# Substitutions in a minibinder against an archaeal IMP cyclohydrolase

The target is IMP cyclohydrolase from a Halobacteriales archaeon.

Target sequence: MYVGRFIVVGENFGGYCVCSRSFPDRCVVERQECLSIELKPEAQETENPYVAYNCARVEGDCVVIGNGDHVDQIVEQLVLKRNSKDALTEGLVVSGYEKDEYDTPRIAGIVGKESFIGIIRKDGIEVQKVIDPMFVSTYEKNSPEVFNFKPQSGREVIDRMYEMGFEHSICAFGVVKGEFVEFSLDNK

Starting binder sequence: ASYARVQALRERLARYFEEMNEISAGAGTRVVRIHVEEMPLETIRRAAKRLRRVAKRYDSPAARRLARKIARLIDEVDEAIAEQQ

In silico complex, binder last:
């Protein structure tokens, strides 16, 4: 099953996995204040605005994750002291879905005191509070659904996402929140 | 425990997080972020215990030394908590 990009969100953890047929020469990297999806040096150049972006940021006691530059929009709302539900919702609405050949949805999550997961598609938007862990993807399985999982490390989040067995995974990150935030990164 | 003592424990914890990030960069990508300002003693204790577990996942002399430093930090935090009671 090819799901495209997907996120997992729990009360104290998050993760993001890139599954890509069209742009497989990308990786997840750590930057000063964020995690980013970037083109590898050997990748063919592209003018596609949706292939490289900040995929995770920490703002206050929140970790924001997503498949595009709407992560930055959500963080801006949090900087303005919006609550997590409203910040997530407004970031998705302002950015909309990707204007590409496939009308690719934008997905996002916030891990914090209250955790949320969301998706904006051409046909609608879903945002909900996360109690039991949930996942959502861009193509197949494009509505948030519950799954059973309780990680103790970012690596365990990555391993579980790869165990889902979706096609064409190229990179992932996992995050566990608590007294501090722990990220783990993996590039295939 | 005095304000100065608690602040010193916060600053040690922060330095050990920086040391952990140096260790994890050499062994693969793991990024640990923490904000220690105004952290109460019980939170310092829990964070230090968790960080020690992270350090023990690594098999290197630097990680073993860090785990021992964190254990001593935990002992000092326990002493400070006992003084408040």
């Amino acid at each position: 099953m090819y799901v495209g990009r997907f996120i997992v969100v729990g009360e104290n953890f998050g993760g993001y996995c890139v599954c890509s047929r069209s742009f497989p020469d990308r990786c997840v990297v750590e930057r000063q204040e964020c995690l980013s999806i970037e083109l590898k040096p050997e990748a063919q150049e592209t003018e596609n605005p949706y292939v490289a972006y900040n995929c995770a940021r920490v703002e206050g006691d929140c970790v924001v994750i997503g498949n595009g530059d709407h992560v930055d929009q959500i963080v801006e709302q949090l900087v303005l002291k919006r609550n997590s539900k409203d910040a997530l919702t407004e970031g998705l609405v302002v950015s909309g879905y990707e204007k590409d050949e496939y009308d690719t949805p934008r997905i996002a999550g916030i891990v914090g005191k209250e955790s949320f997961i969301g998706i904006i598609r051409k046909d609608g938007i879903e945002v909900q509070k996360v109690i039991d862990p949930m996942f959502v993807s861009t193509y197949e399985k494009n509505s948030p659904e519950v799954f059973n999982f309780k990680p103790q490390s970012g690596r365990e989040v990555i391993d579980r996402m790869y165990e889902m067995g979706f096609e064409h995974s190229i990179c992932a990150f996992g995050v566990v929140k608590g007294e501090f935030v722990e990220f783990s990164l993996d590039n295939k | 425990a005095s304000y100065a003592r608690v602040q010193a424990l916060r600053e040690r914890l922060a330095r050990y997080f920086e040391e952990m990030n140096e260790i994890s960069a050499g062994a693969g990508t793991r990024v640990v972020r923490i904000h220690v300002e105004e952290m109460p003693l019980e939170t310092i204790r829990r964070a230090a215990k968790r960080l020690r577990r992270v350090a023990k996942r690594y098999d290197s002399p630097a990680a073993r030394r860090l785990a021992r430093k964190i254990a001593r930090l935990i002992d000092e935090v326990d002493e400070a908590i006992a003084e408040q009671q």

All structures and binding outcomes described here are computed predictions, and none has been measured.

## 1. R33F

Binder R33, on the strand, forms a salt bridge with target E30, hydrogen-bonds to the backbone of target R31 and Q32, and pairs its own backbone with target V181. Built from the starting sequence, the R33F variant is predicted to be the weaker binder.

F33 only grazes target F180, and binder I34 loses its contact with that ring. The likely cost is the polar network, which phenylalanine cannot maintain.

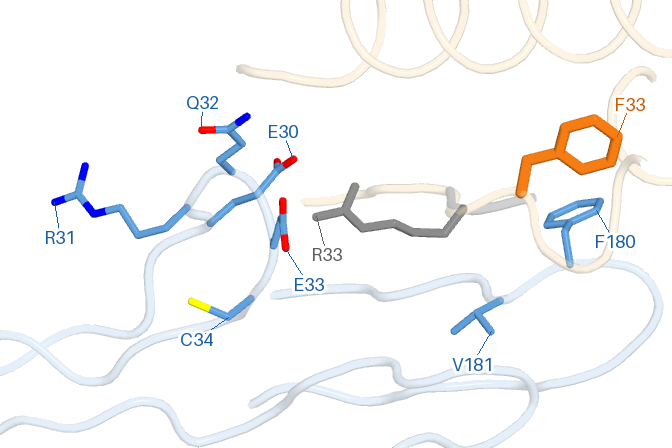
R33F with target E30, R31, Q32, F180 and V181, showing the old side chain in gray, the new one in orange and target residues in blue. Here and below, any dashes link polar atoms that lie close in one sampled model; a bond that most other predictions lack is treated as absent in the text.

## 2. R46K

Binder R46, in helix 2, rests against target E179 and forms a salt bridge with it. R46K makes for an essentially unchanged binder in the prediction and is not retained.

K46 still touches E179 but lacks the salt bridge, suggesting that this particular ion pair is dispensable.

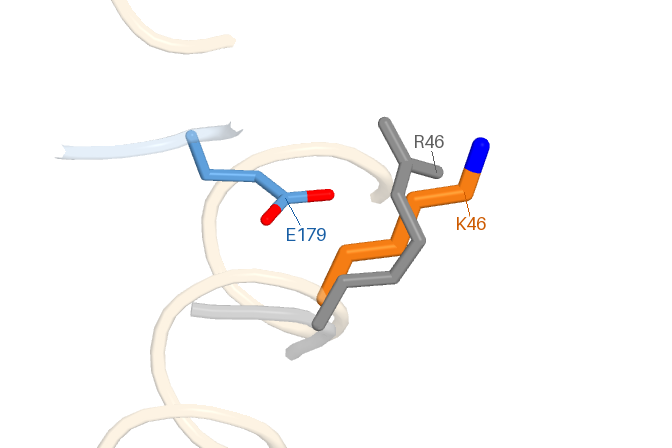
R46K beside target E179.

## 3. T43R

Binder T43, earlier in helix 2, makes only glancing contact with target E179. If the binder acquires T43R, the complex is expected to be less stable.

R43 engages E179 no more closely. Binder T29, V32 and I34 gain contacts, but binder R33 loses its backbone pairing with target V181. This disturbance of the strand may contribute, although the contacts offer no clear explanation.

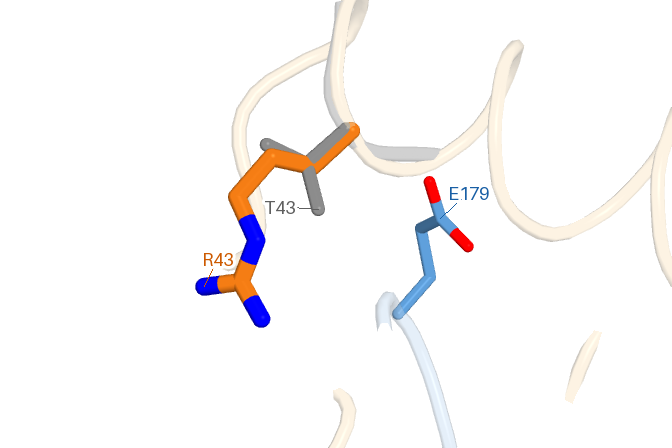
T43R beside target E179.

## 4. R50V

Binder R50, in helix 2, forms salt bridges with target E179 and E182, hydrogen-bonds to the backbone of target V176 and F180, and lies against F180. Carrying R50V, the binder is predicted to bind far less readily.

The variant cannot be placed reliably on the target. Valine probably lacks the reach and positive charge that suit this acidic patch.

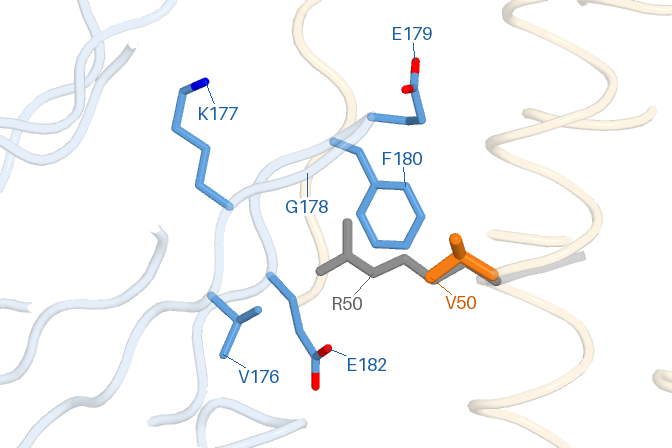
R50V with target V176, E179, F180 and E182.

## 5. I34L

Binder I34, in the loop after the strand, leans on target F180. Built from the still unaltered parent sequence, the I34L variant is predicted to be the stronger binder and is carried forward.

L34 contacts target V181 as well as F180. New hydrogen bonds link binder T29 to target S184 and binder R57 to the backbone of target Q152. Meanwhile, binder R33 gives up its pairing with target V181, and binder R50 its salt bridge with target E182. Leucine branches farther from the backbone than isoleucine, which may let the strand settle into a better fit.

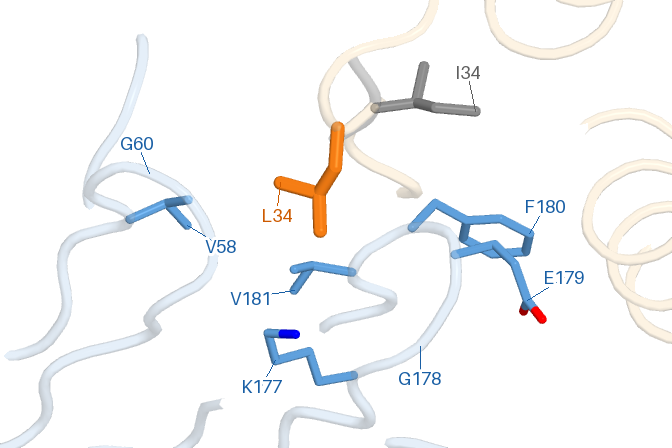
I34L with target V58, G60, K177, F180 and V181.

## 6. M39W

Binder M39, in the loop before helix 2, brushes target E179. M39W makes for a binder of about the same predicted strength, and the parent sequence stands.

W39 lies more fully against E179. An aromatic ring probably gains little from covering a charged residue.

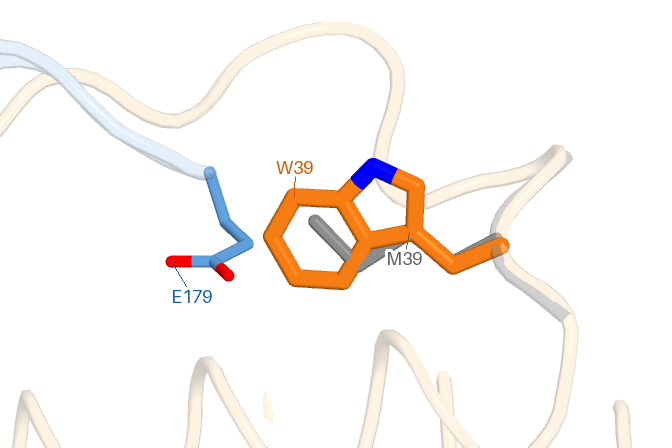
M39W beside target E179.

## 7. G28E

Binder G28, in the loop before the strand, shares a backbone hydrogen bond with target L185. With G28E in the binder, the complex is expected to be much less stable.

E28 keeps that bond and adds a salt bridge with target R155, while binder T29 loses its hydrogen bond to target S184. These contacts hardly explain so large a decline. The loop may depend on glycine's small size or conformational freedom.

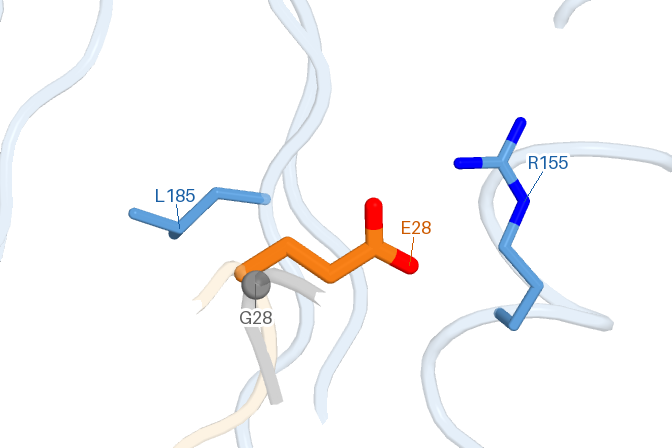
G28E with target R155 and L185.

## 8. R57Y

Binder R57, in helix 2, forms a salt bridge with target E182, touches target S153 and hydrogen-bonds to the backbone of target Q152. Bearing R57Y, the binder is predicted to engage the target far less readily.

Y57 exchanges these interactions for contact with target R155. A neutral ring is probably a poor replacement for a positive charge beside E182.

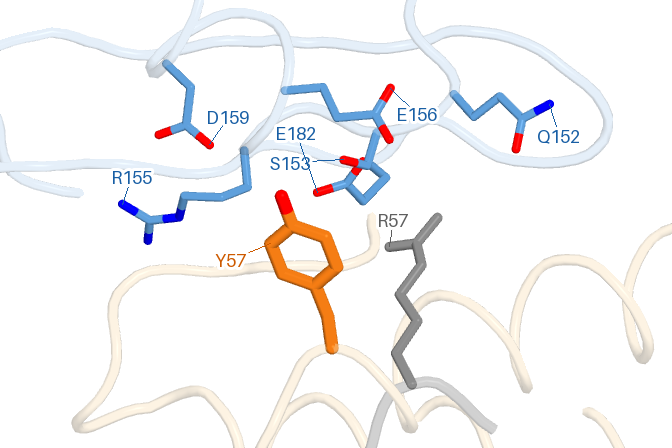
R57Y with target Q152, S153, R155 and E182.

## 9. A47R

Binder A47, in helix 2, sits against target E179. Relative to the parent sequence, the A47R variant is by far the weaker binder in the prediction.

R47 keeps the contact and hydrogen-bonds to the E179 backbone, and binder V54 reaches target F180. However, binder R50 loses its hydrogen bonds to the backbone of target V176 and F180. A bulky residue at this close approach plausibly disturbs the seating of the helix.

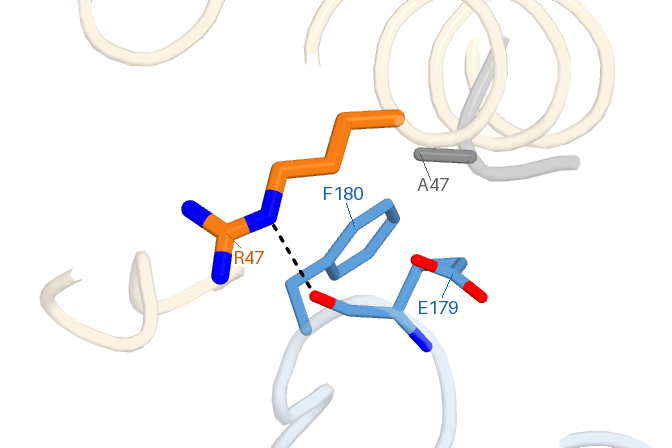
A47R with target E179 and F180.

## 10. R57E

This round reverses the charge of binder R57, which contacts target Q152, S153 and E182. R57E makes for a far worse predicted binder.

E57 has no persistent contact with the target, and the hydrogen bond between binder T29 and target S184 disappears. Repulsion from E182 may contribute, but neutral tyrosine is also costly, so loss of the arginine's interactions is the likelier shared cause.

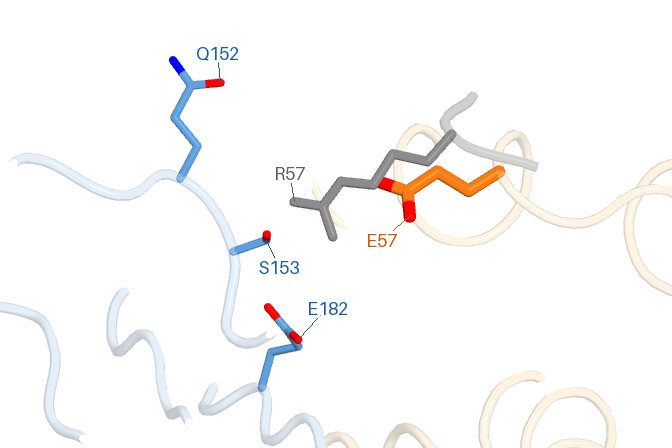
R57E with target Q152, S153 and E182.

## 11. R50I

In the current parent sequence, binder R50 lies against target F180 and hydrogen-bonds to the backbone of target V176 and F180. Should the binder acquire R50I, the complex is expected to be far less stable.

As with valine, no dependable binding arrangement emerges. Hydrophobicity alone appears insufficient here, and β-branched side chains also tend to suit helices poorly.

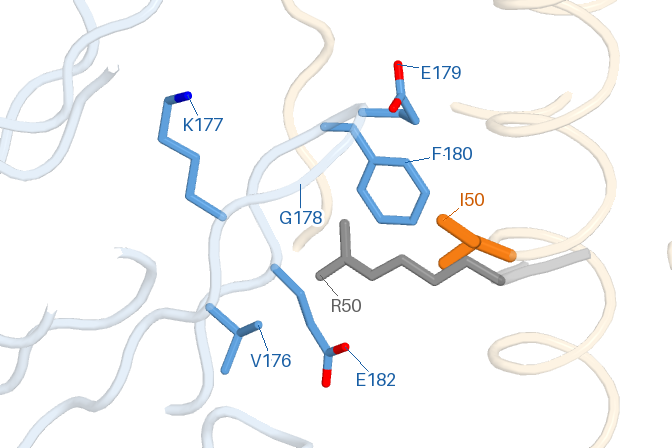
R50I with target V176, E179, F180 and E182.

## 12. R50K

Lysine now replaces the same binder arginine beside target V176 and F180. With R50K, the binder is predicted to bind about as readily as before, and the parent sequence keeps R50.

K50 lies against target E179 and F180 and forms a salt bridge with E179. The arginine's hydrogen bonds to the target backbone are gone, as is the bond from binder T29 to target S184, so none seems essential. The substitutions at position 50 together point to a need for a long, positively charged side chain.

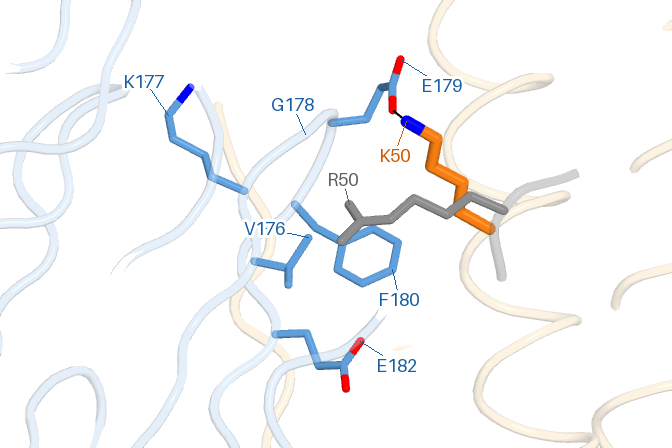
R50K with target V176, E179, F180 and E182.

## 13. R30N

In the parent sequence, binder R30 on the strand contacts target E30 and F183, forming a salt bridge with the former and pairing backbones with the latter. The R30N variant is predicted to be much the weaker binder.

N30 instead hydrogen-bonds to target S184, which binder T29 releases. Backbone pairing also fails between binder G28 and target L185 and between binder V32 and target V181, although binder R50 regains its salt bridge with target E182. The long arginine probably helps keep the whole strand aligned.

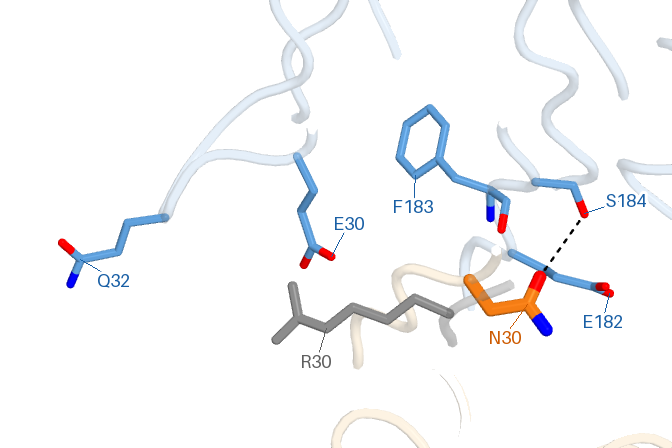
R30N with target E30, E182, F183 and S184.

## 14. G28V

This substitution places valine at binder G28, the backbone partner of target L185. G28V makes for a far worse binder in the prediction.

V28 loses that pairing and only skims target F183. Binder V32 and R50 gain contacts, but binder L34 leaves target V181 and binder R57 loses its hydrogen bond to target Q152. Since glutamate and valine both fare badly, the loop likely has little tolerance for a side chain here.

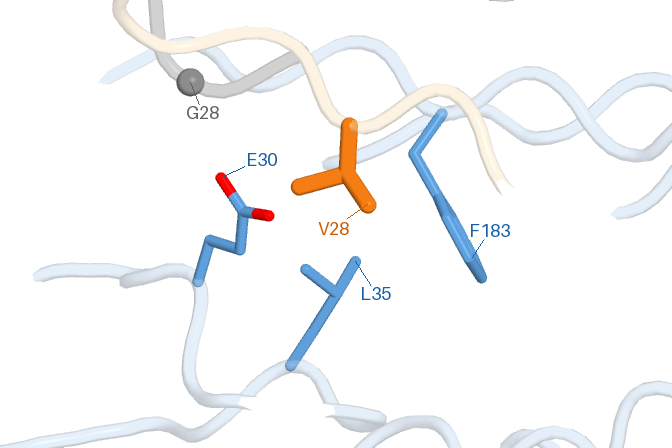
G28V with target E30, L35 and F183, the old binder superimposed on the new pose.

## 15. V31T

Binder V31, on the strand, rests against target F180 and E182. Once the binder acquires V31T, the complex is expected to be less stable.

T31 retains only the contact with F180. Threonine has nearly the shape of valine, so the likely penalty is a polar hydroxyl where a methyl group better suits the aromatic neighbor.

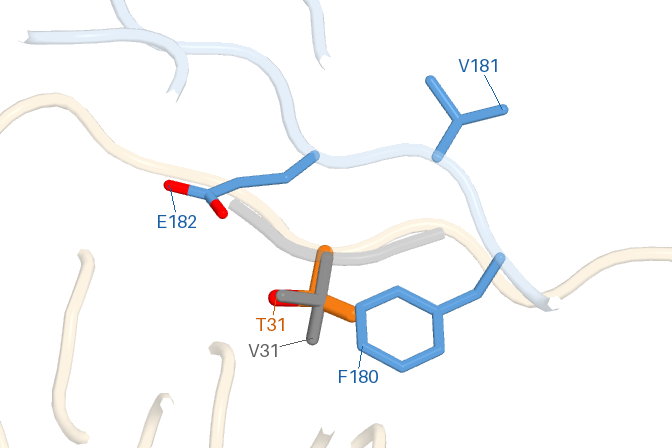
V31T with target F180, V181 and E182.

## 16. R33P

In the current parent sequence, binder R33 at the end of the strand merely brushes target F180. Carrying R33P, the binder is predicted to bind more readily, and this variant becomes the parent sequence.

P33 itself scarcely meets target E179 and F180, but binder L34 gains contact with target K177 and a backbone hydrogen bond with E179. Proline restricts the backbone and may hold the following loop in a favorable position. Unlike R33F in round 1, this substitution removes an arginine that no longer supports a polar network.

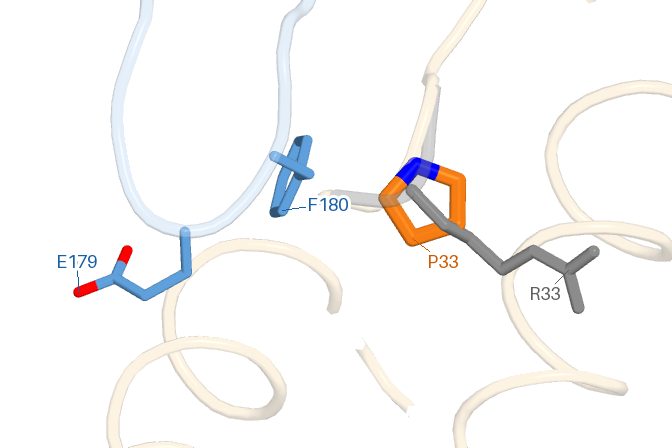
R33P with target E179 and F180.

## 17. V32I

Binder V32, on the strand, touches target E33 and F183 and pairs its backbone with target V181. Built from the new parent sequence, the V32I variant is predicted to be neither clearly stronger nor weaker, and is not retained.

I32 keeps the interactions with V181 and F183 but leaves E33. Binder R30 gains contact with target F183, and binder V31 with target E182. The gains and the loss appear to balance.

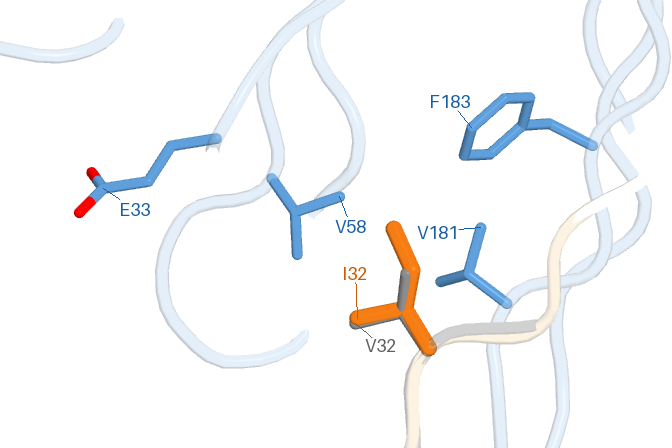
V32I with target E33, V58, V181 and F183.

## Final design and target preferences

The best design is I34L+R33P, which is predicted to bind far better than the starting sequence and has a confidently modelled interface.

Final binder sequence: ASYARVQALRERLARYFEEMNEISAGAGTRVVPLHVEEMPLETIRRAAKRLRRVAKRYDSPAARRLARKIARLIDEVDEAIAEQQ

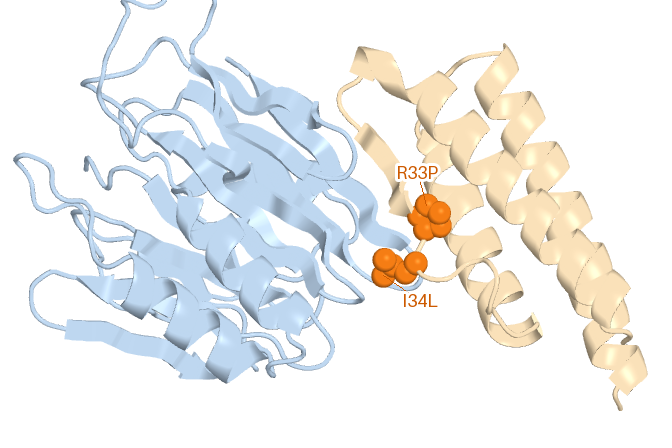
The whole final complex, with the target in pale blue, the binder in pale orange and the I34L+R33P side chains as orange spheres.

The predictions favor a binder that pairs its backbone along target residues 179 to 185: binder G28 with target L185, R30 with F183, V32 with V181 and L34 with E179. They also favor a nonpolar surface around target F180, supplied by binder F17, V31, L51 and V54. Among the residues tried along the binder's strand and its flanks, glycine is preferred at 28, valine at 31, leucine at 34 and, with that leucine present, proline at 33. Position 32 accepts valine or isoleucine.

Near the target's glutamates, the predictions favor long, positively charged binder side chains: arginine at 30 for target E30, arginine at 57 for target E182, and arginine or lysine at 50 beside target E179 and F180. Lysine at binder position 46 and tryptophan at 39 are tolerated without benefit. The changes to avoid in the binder, by these predictions, are removing the positive charge at 30, 50 or 57, adding a side chain at 28, making 31 polar, and introducing arginine at 43 or 47 despite the nearby glutamate.